Side-chain replacements in an antibody against a mycobacterial monooxygenase

The target was an antibiotic biosynthesis monooxygenase from Mycobacterium. Its site comprised helical surfaces, neighbouring loops and the edge of a strand.

Target sequence: MTVTVTLELRFKPEEVAAGRELMGRTLEVTRAFEGNVRTYTLVDADDEAHWLIYEIWESVEADDAYRAFRAGEGKVTQLPPLLAAPPVKTRYVDSDI

Starting antibody Fv: VH: EVQLQQSGPELVQPGASVKISCKTSGYLILALIVHWVKQSHGKSLEWIGGIRGFNGATSYKQSFKDKATLTVDKSSSTAYMELNSLTSEDSAVYYCATRRLGYWGQGTLVTVSA VL: DILLTQSPAILSVSPGERVSFSCRASQSVYNNLHWFQQRINGSPRLLIEYRNHRASGIPSRFSGSGSGTDFTLTINSVESEDIADYYCQQGYSSFRTFGSGTKLEIK

Predicted starting complex, target first:
């Protein structure tokens, strides 16, 4: 069963340009990671510093493998300094409605 | 874009081993699983196994567990498949493929003959 | 292992005709079913991923449908360059499997 993951990012206003460049490189790897079905980059229409990364993974196991990668060798150490708040990750399953 | 370059054709004797290489795009190998696929002449595609670049975790089709060994060298961005105890049934083209089998190497012909 | 059964083994059609390829899985693979083309002497080429999404550069005459255990690849107007073998492949389990293939012939 596929799972959907959202990653909410709040950049410092002065760091939005740097955030865009970093996320472009970061998400290239995300989209190449085995088990990523699709990843969308969404920007709040009223706040360019507020982003939602919308990820579809083949399974919970695929998402878990990706998170393990990002916790270790794939860690993006350049991201936290650009953020005004910690990222918020939420994992969803499909509803029957 | 991911590019895969495989080592050249091999002509080997029965009982020998062969090691096929698959060089991938540099730093992206850590995010990838490199899959290996066998195709005997005139036959369908047969998945052999796969190896995850960042941690070396492997999966094998049951029939290949004692035949194939998959490894990865992160520093050279190269995946390897070693085939042991070769017989005529192992003569085939072998492919590496990655990014959910969306990118394929050119294939490596292995011919096992006396 | 998840068995993929492709039928028929050979499809023979005229240029411009609509053709459909069938793939049946031994258990549900949800939408994790992919289609490949292989021309003679060529490497496999991804056509359709995740049931119905065309890969980059694939002509719009190719489409995929189905779900669960029954899947279809369709070429709505066959061209001579479509002469090839066609394979389905499941990615639902960590052990990937391919179908036995369907050969497309153009008469």

Heavy- and light-chain residues carry the prefixes H: and L:, target residues have none, and numbering is sequential along each chain. All structures and outcomes were computed, with prediction rather than experiment deciding how each mutant fared. Each was built on, and compared with, the current lead, the best design up to that point.

The first mutant combined H:A31L in CDR-H1 with H:R100I in CDR-H3. The alanine had only grazed V29, A32, F33 and E34, while the arginine had engaged E34 and the backbone of R31 and N36. The modelled interface improved, making this the current lead. H:L31 packed against F33 and F69 and formed a backbone hydrogen bond with E34, whereas H:I100 kept only its backbone bond to E34. Covering the aromatic rings with leucine plausibly helped, although neighbouring contacts also shifted.

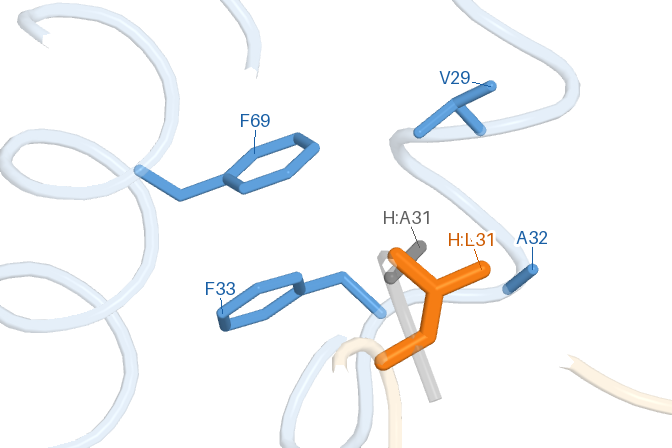
H:A31L beside V29, A32, F33 and F69, with the old side chain gray, the new one orange and target residues blue. Only one of the repeated predictions is pictured each time, with dashes for its possible hydrogen bonds; a bond that most other predictions lack is treated as absent in the text.

Next came H:L32K and H:R52V. The leucine had brushed E34; the arginine, in CDR-H2, had bonded to the E34 backbone, formed a salt bridge with E61 and rested on A65. Computed binding fell sharply. The complex could not be modelled reliably, so the cause remained uncertain, though valine would be too short to take over the arginine's contacts.

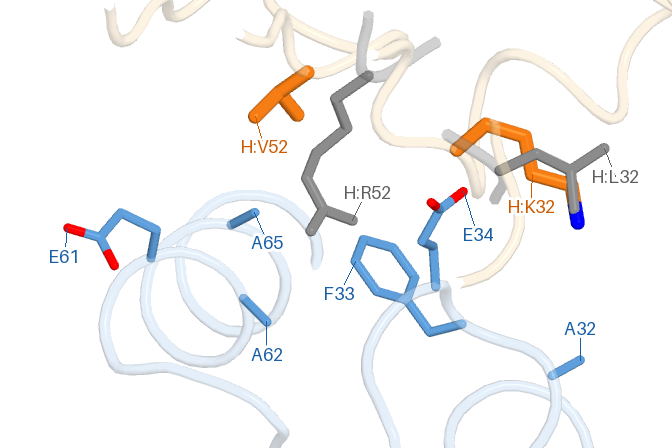
H:R52V and H:L32K near A32, F33, E34, E61, A62 and A65.

In CDR-L1, L:Y30R and L:N32E replaced a tyrosine without lasting contacts and an asparagine that now only skirted E58. This pair was expected to enhance affinity and was kept. L:E32 lay against M1 and T2 and hydrogen-bonded to the T2 backbone, L:Y50 also reached T2, and L:R30 just brushed M1 and D94. The new hold on the target's N-terminus was the likeliest explanation.

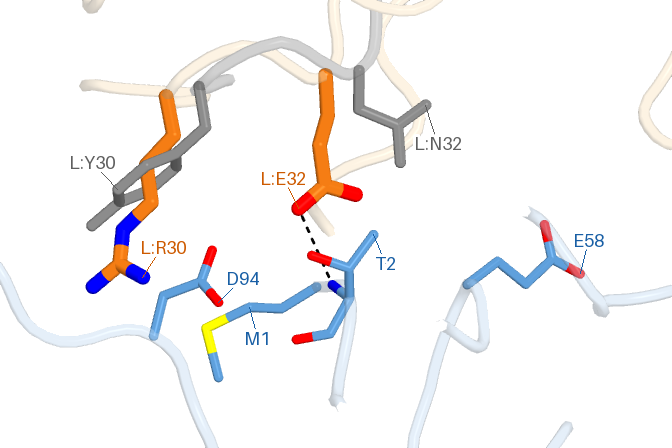
L:N32E and L:Y30R with M1, T2, E58 and D94.

H:L31N put an amide in place of the leucine lying against A32, F33 and F69. It came out behind in the prediction. Asparagine retained F33 and the E34 backbone bond but lost A32 and F69, and the links from H:H35 to E34 and H:K74 to E73 disappeared. A polar group apparently suited this hydrophobic patch less well.

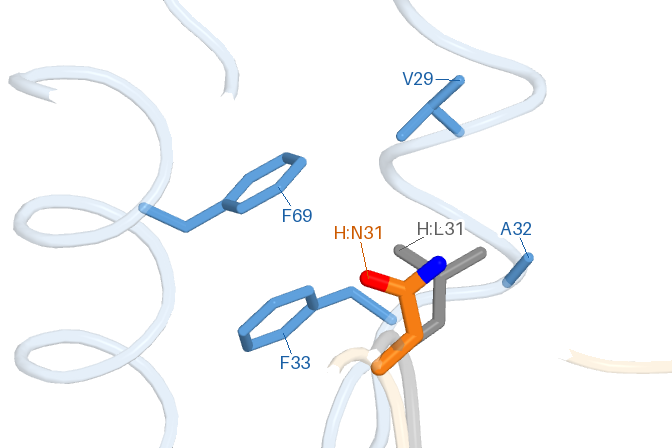
H:L31N facing V29, A32, F33 and F69.

H:I33K and H:R99K introduced lysines where both old residues had bonded to E34 through their backbones, the isoleucine also packing against it. Computed binding went up, and the mutant became the current lead. With those contacts preserved, H:K33 added a salt bridge to E61 and H:K99 a hydrogen bond to the A32 backbone. Lysine's long, positively tipped chain probably suited this acidic surface, although neither replacement was tested alone.

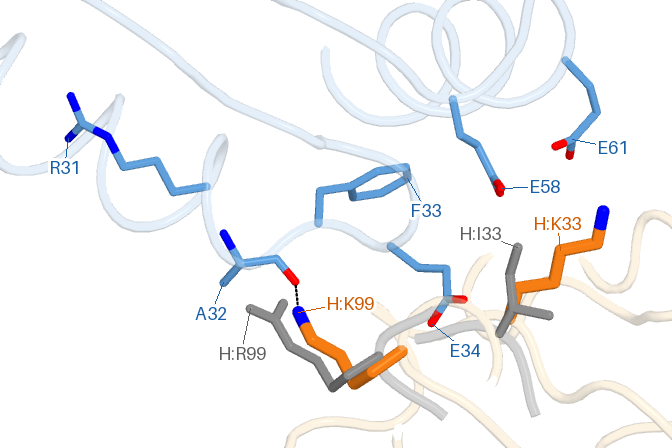
H:R99K and H:I33K among R31, A32, F33, E34, E58 and E61.

H:R52W exchanged the arginine that touched E34 and A65 and paired with E61. It was predicted to improve binding and was carried forward. Tryptophan spread across F33, E34, A62 and A65 while hydrogen-bonding to E61. Its broad ring and polar NH evidently outweighed the lost salt bridge, perhaps because H:K33 already supplied a charge there.

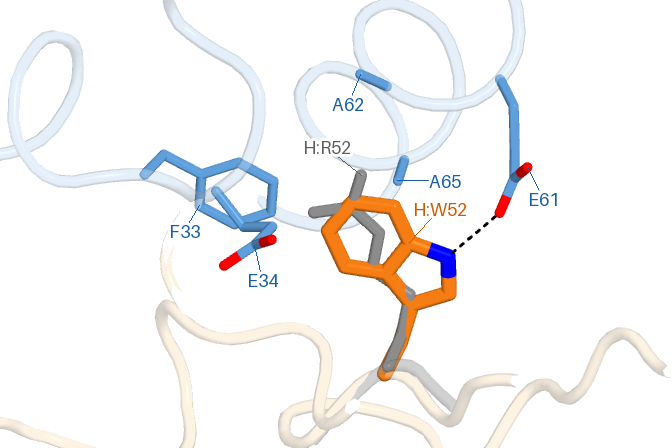
H:R52W against F33, E34, E61, A62 and A65.

L:E32Q and L:Y50T altered the glutamate holding M1 and T2 and the CDR-L2 tyrosine resting on T2 and V37. The modelled interface deteriorated. Glutamine stayed on the N-terminus and added backbone partners at M1 and E58, but threonine made no lasting contact. Loss of the tyrosine's reach was therefore the more likely cause.

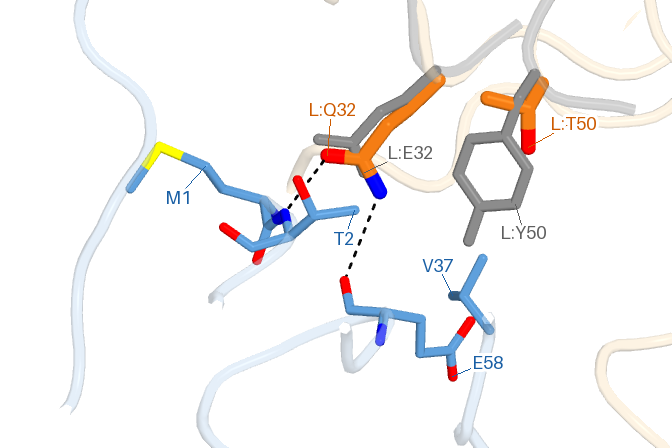
L:E32Q and L:Y50T near M1, T2, V37 and E58.

In CDR-L3, L:G91T and L:F95P replaced a glycine that grazed M1 and a phenylalanine with no persistent contact. Computed binding was essentially unchanged, and neither was retained. L:T91 formed a backbone hydrogen bond with M1, L:R30 bonded to the S95 backbone, and the proline remained unengaged. Extra hydrogen bonds thus did not guarantee a gain.

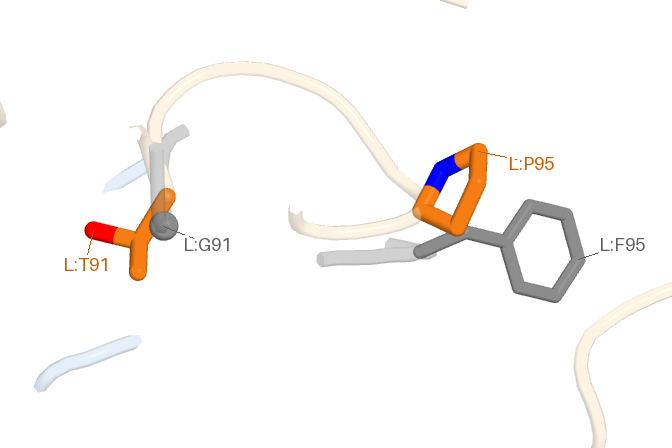
L:G91T and L:F95P, with no target residue close enough to be drawn.

H:F54W and L:G91F enlarged both the CDR-H2 phenylalanine nestled among F33, A65, A68 and F69 and the glycine beside M1. Together they were expected to reduce affinity greatly. The tryptophan lost A65, while L:F91 pressed against E58. Either ring may have been too bulky, but the contacts did not explain so large a drop.

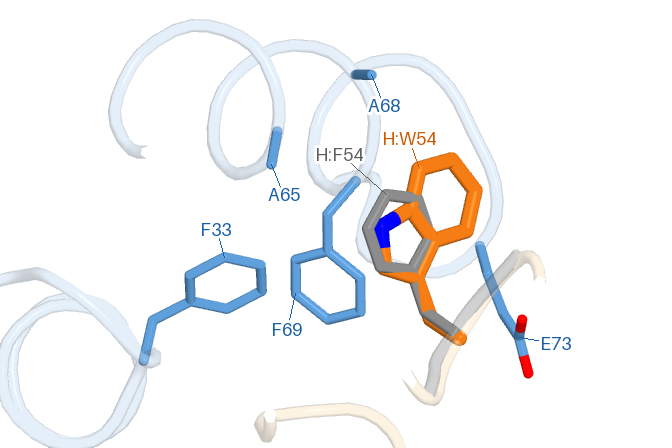
H:F54W with F33, A65, A68, F69 and E73.

H:Y27P and H:F54L removed the CDR-H1 tyrosine that packed on A32 and bonded to its backbone, along with the same phenylalanine. This mutant came out behind in the prediction. Proline made no lasting contact, and leucine kept A68 and F69 but lost F33 and A65. Both smaller side chains probably contributed by leaving surface uncovered.

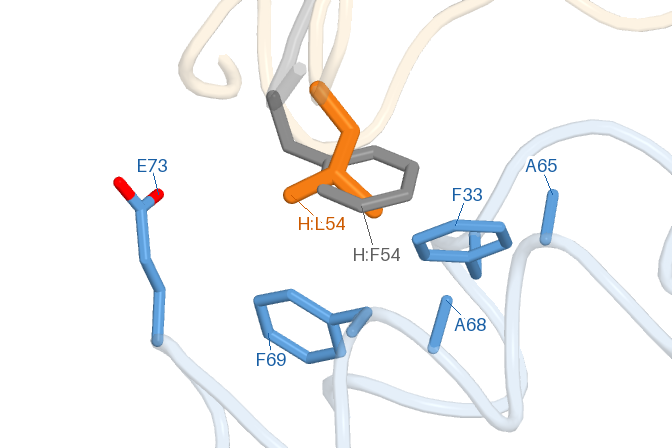
H:F54L with F33, A65, A68, F69 and E73.

H:W52P and H:S59D, both in CDR-H2, replaced the tryptophan spanning F33, E34, E61, A62 and A65 and a serine at the fringe of E61. The modelled interface deteriorated severely. Neither new residue engaged the target, and the H:K33 salt bridge and H:Y27 hydrogen bond were lost. Removing the large ring probably dominated, though aspartate may also have been repelled by E61.

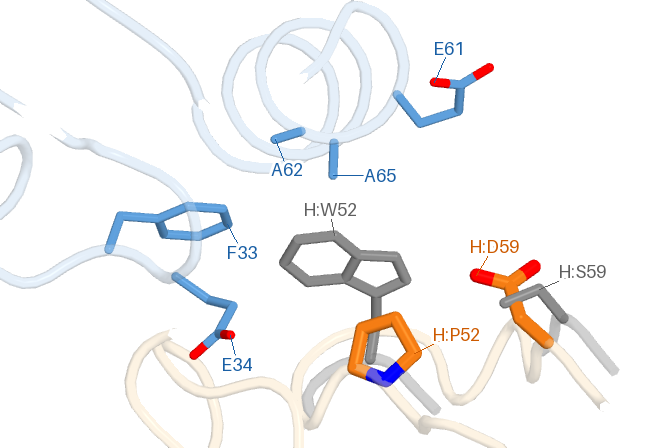
H:W52P and H:S59D near F33, E34, E61, A62 and A65.

H:L31R was paired with L:E32Q, changing the leucine on F33 and F69 and the glutamate on M1 and T2. Computed binding went down steeply. Arginine touched V29 and F33 but not F69, whereas glutamine preserved the N-terminal contacts and added a bond to the E58 backbone. A charge on the hydrophobic patch seemed the likelier cause, although the glutamine could not be excluded.

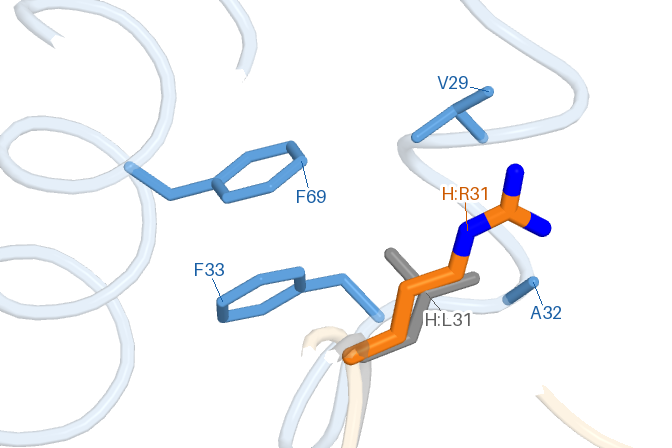
H:L31R beside V29, A32, F33 and F69.

H:L28Y and H:I100S replaced a CDR-H1 leucine without steady contacts and the isoleucine that bonded to E34 through its backbone and now lay against G35 and E58. The pair was predicted to improve binding and gave a new current lead. Serine kept the backbone bond and hydrogen-bonded to E58, while H:Y28 remained unengaged. A hydroxyl plausibly suited the carboxylate better than a hydrocarbon had, though an indirect effect of the tyrosine was possible.

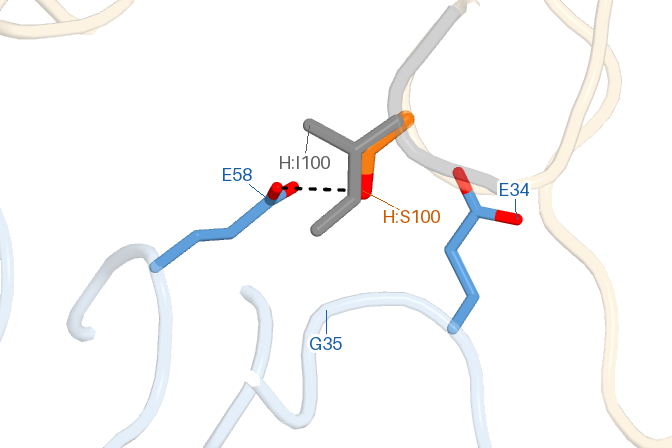
H:I100S with E34, G35 and E58.

H:Y27L and H:L31V shortened the tyrosine on A32 and the leucine on F33 and F69. The mutant was expected to reduce affinity. H:L27 still touched A32 but lacked the hydrogen bond, and H:V31 no longer reached F69. Either loss could have mattered, and the latter echoed the asparagine and arginine mutants.

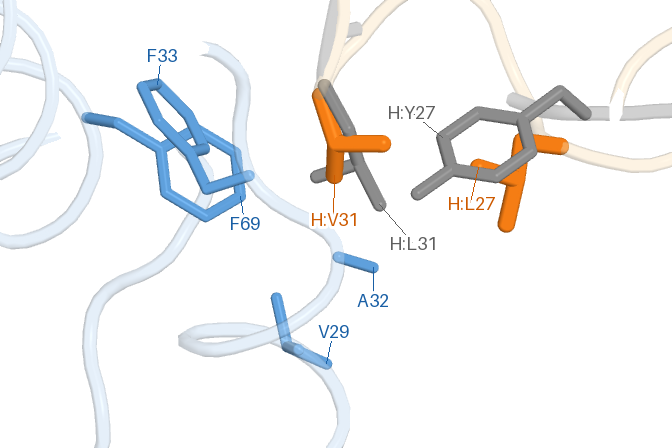
H:L31V and H:Y27L near V29, A32, F33 and F69.

L:N31K and L:F95P changed CDR-L1 and CDR-L3 residues that had no stable contact with the target. The mutant came out level in the prediction and was not adopted. Neither new side chain engaged the target, consistent with both positions lying outside the interface.

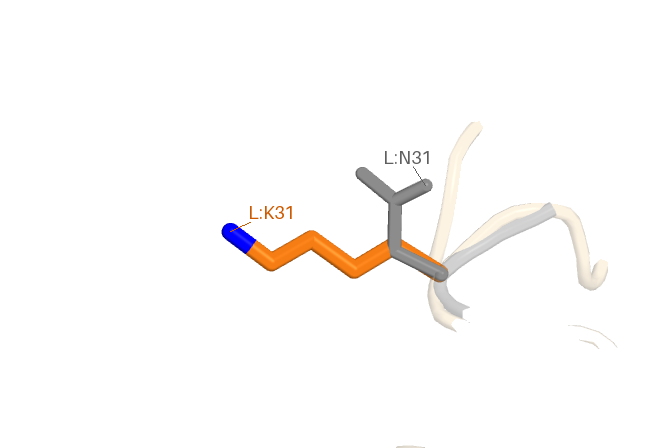
L:N31K, with no target residue close enough to be drawn.

The best design overall carried H:L28Y, H:A31L, H:I33K, H:R52W, H:R99K, H:R100S, L:Y30R and L:N32E. It had a confidently modelled interface and was predicted to bind far better than the starting antibody.

Final sequence: VH: EVQLQQSGPELVQPGASVKISCKTSGYYILLLKVHWVKQSHGKSLEWIGGIWGFNGATSYKQSFKDKATLTVDKSSSTAYMELNSLTSEDSAVYYCATKSLGYWGQGTLVTVSA VL: DILLTQSPAILSVSPGERVSFSCRASQSVRNELHWFQQRINGSPRLLIEYRNHRASGIPSRFSGSGSGTDFTLTINSVESEDIADYYCQQGYSSFRTFGSGTKLEIK

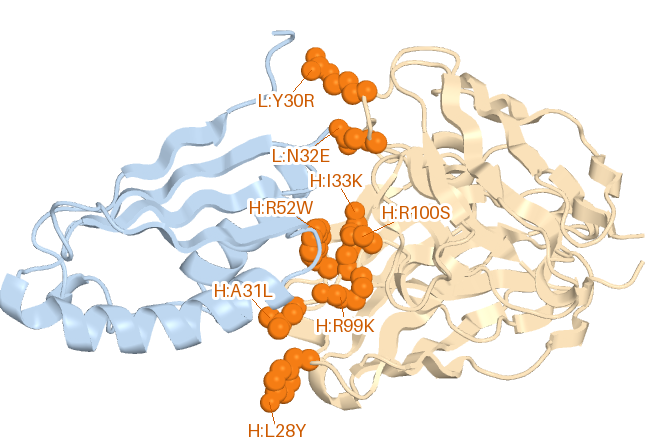
The final complex, with the target pale blue, the binder pale orange and side chains that differ from the start as orange spheres.

The predictions favored hydrophobic cover for the target's F33, F69 and nearby alanines, supplied by leucine at H:31, tryptophan at H:52 and phenylalanine at H:54. The acidic residues called for polar partners: E34 was held by heavy-chain backbone bonds, H:H35 and H:T98, E61 by H:K33 and H:W52, E58 by H:S100 and L:R96, and E73 by H:K74. H:Y27 and H:K99 bonded to the A32 backbone, while L:E32, L:Y50 and L:Y92 held the N-terminus. Judging largely from paired replacements, the predictions disfavored short or polar side chains at H:31, small ones at H:52, resizing H:F54 and removing the tyrosines at H:27 and L:50.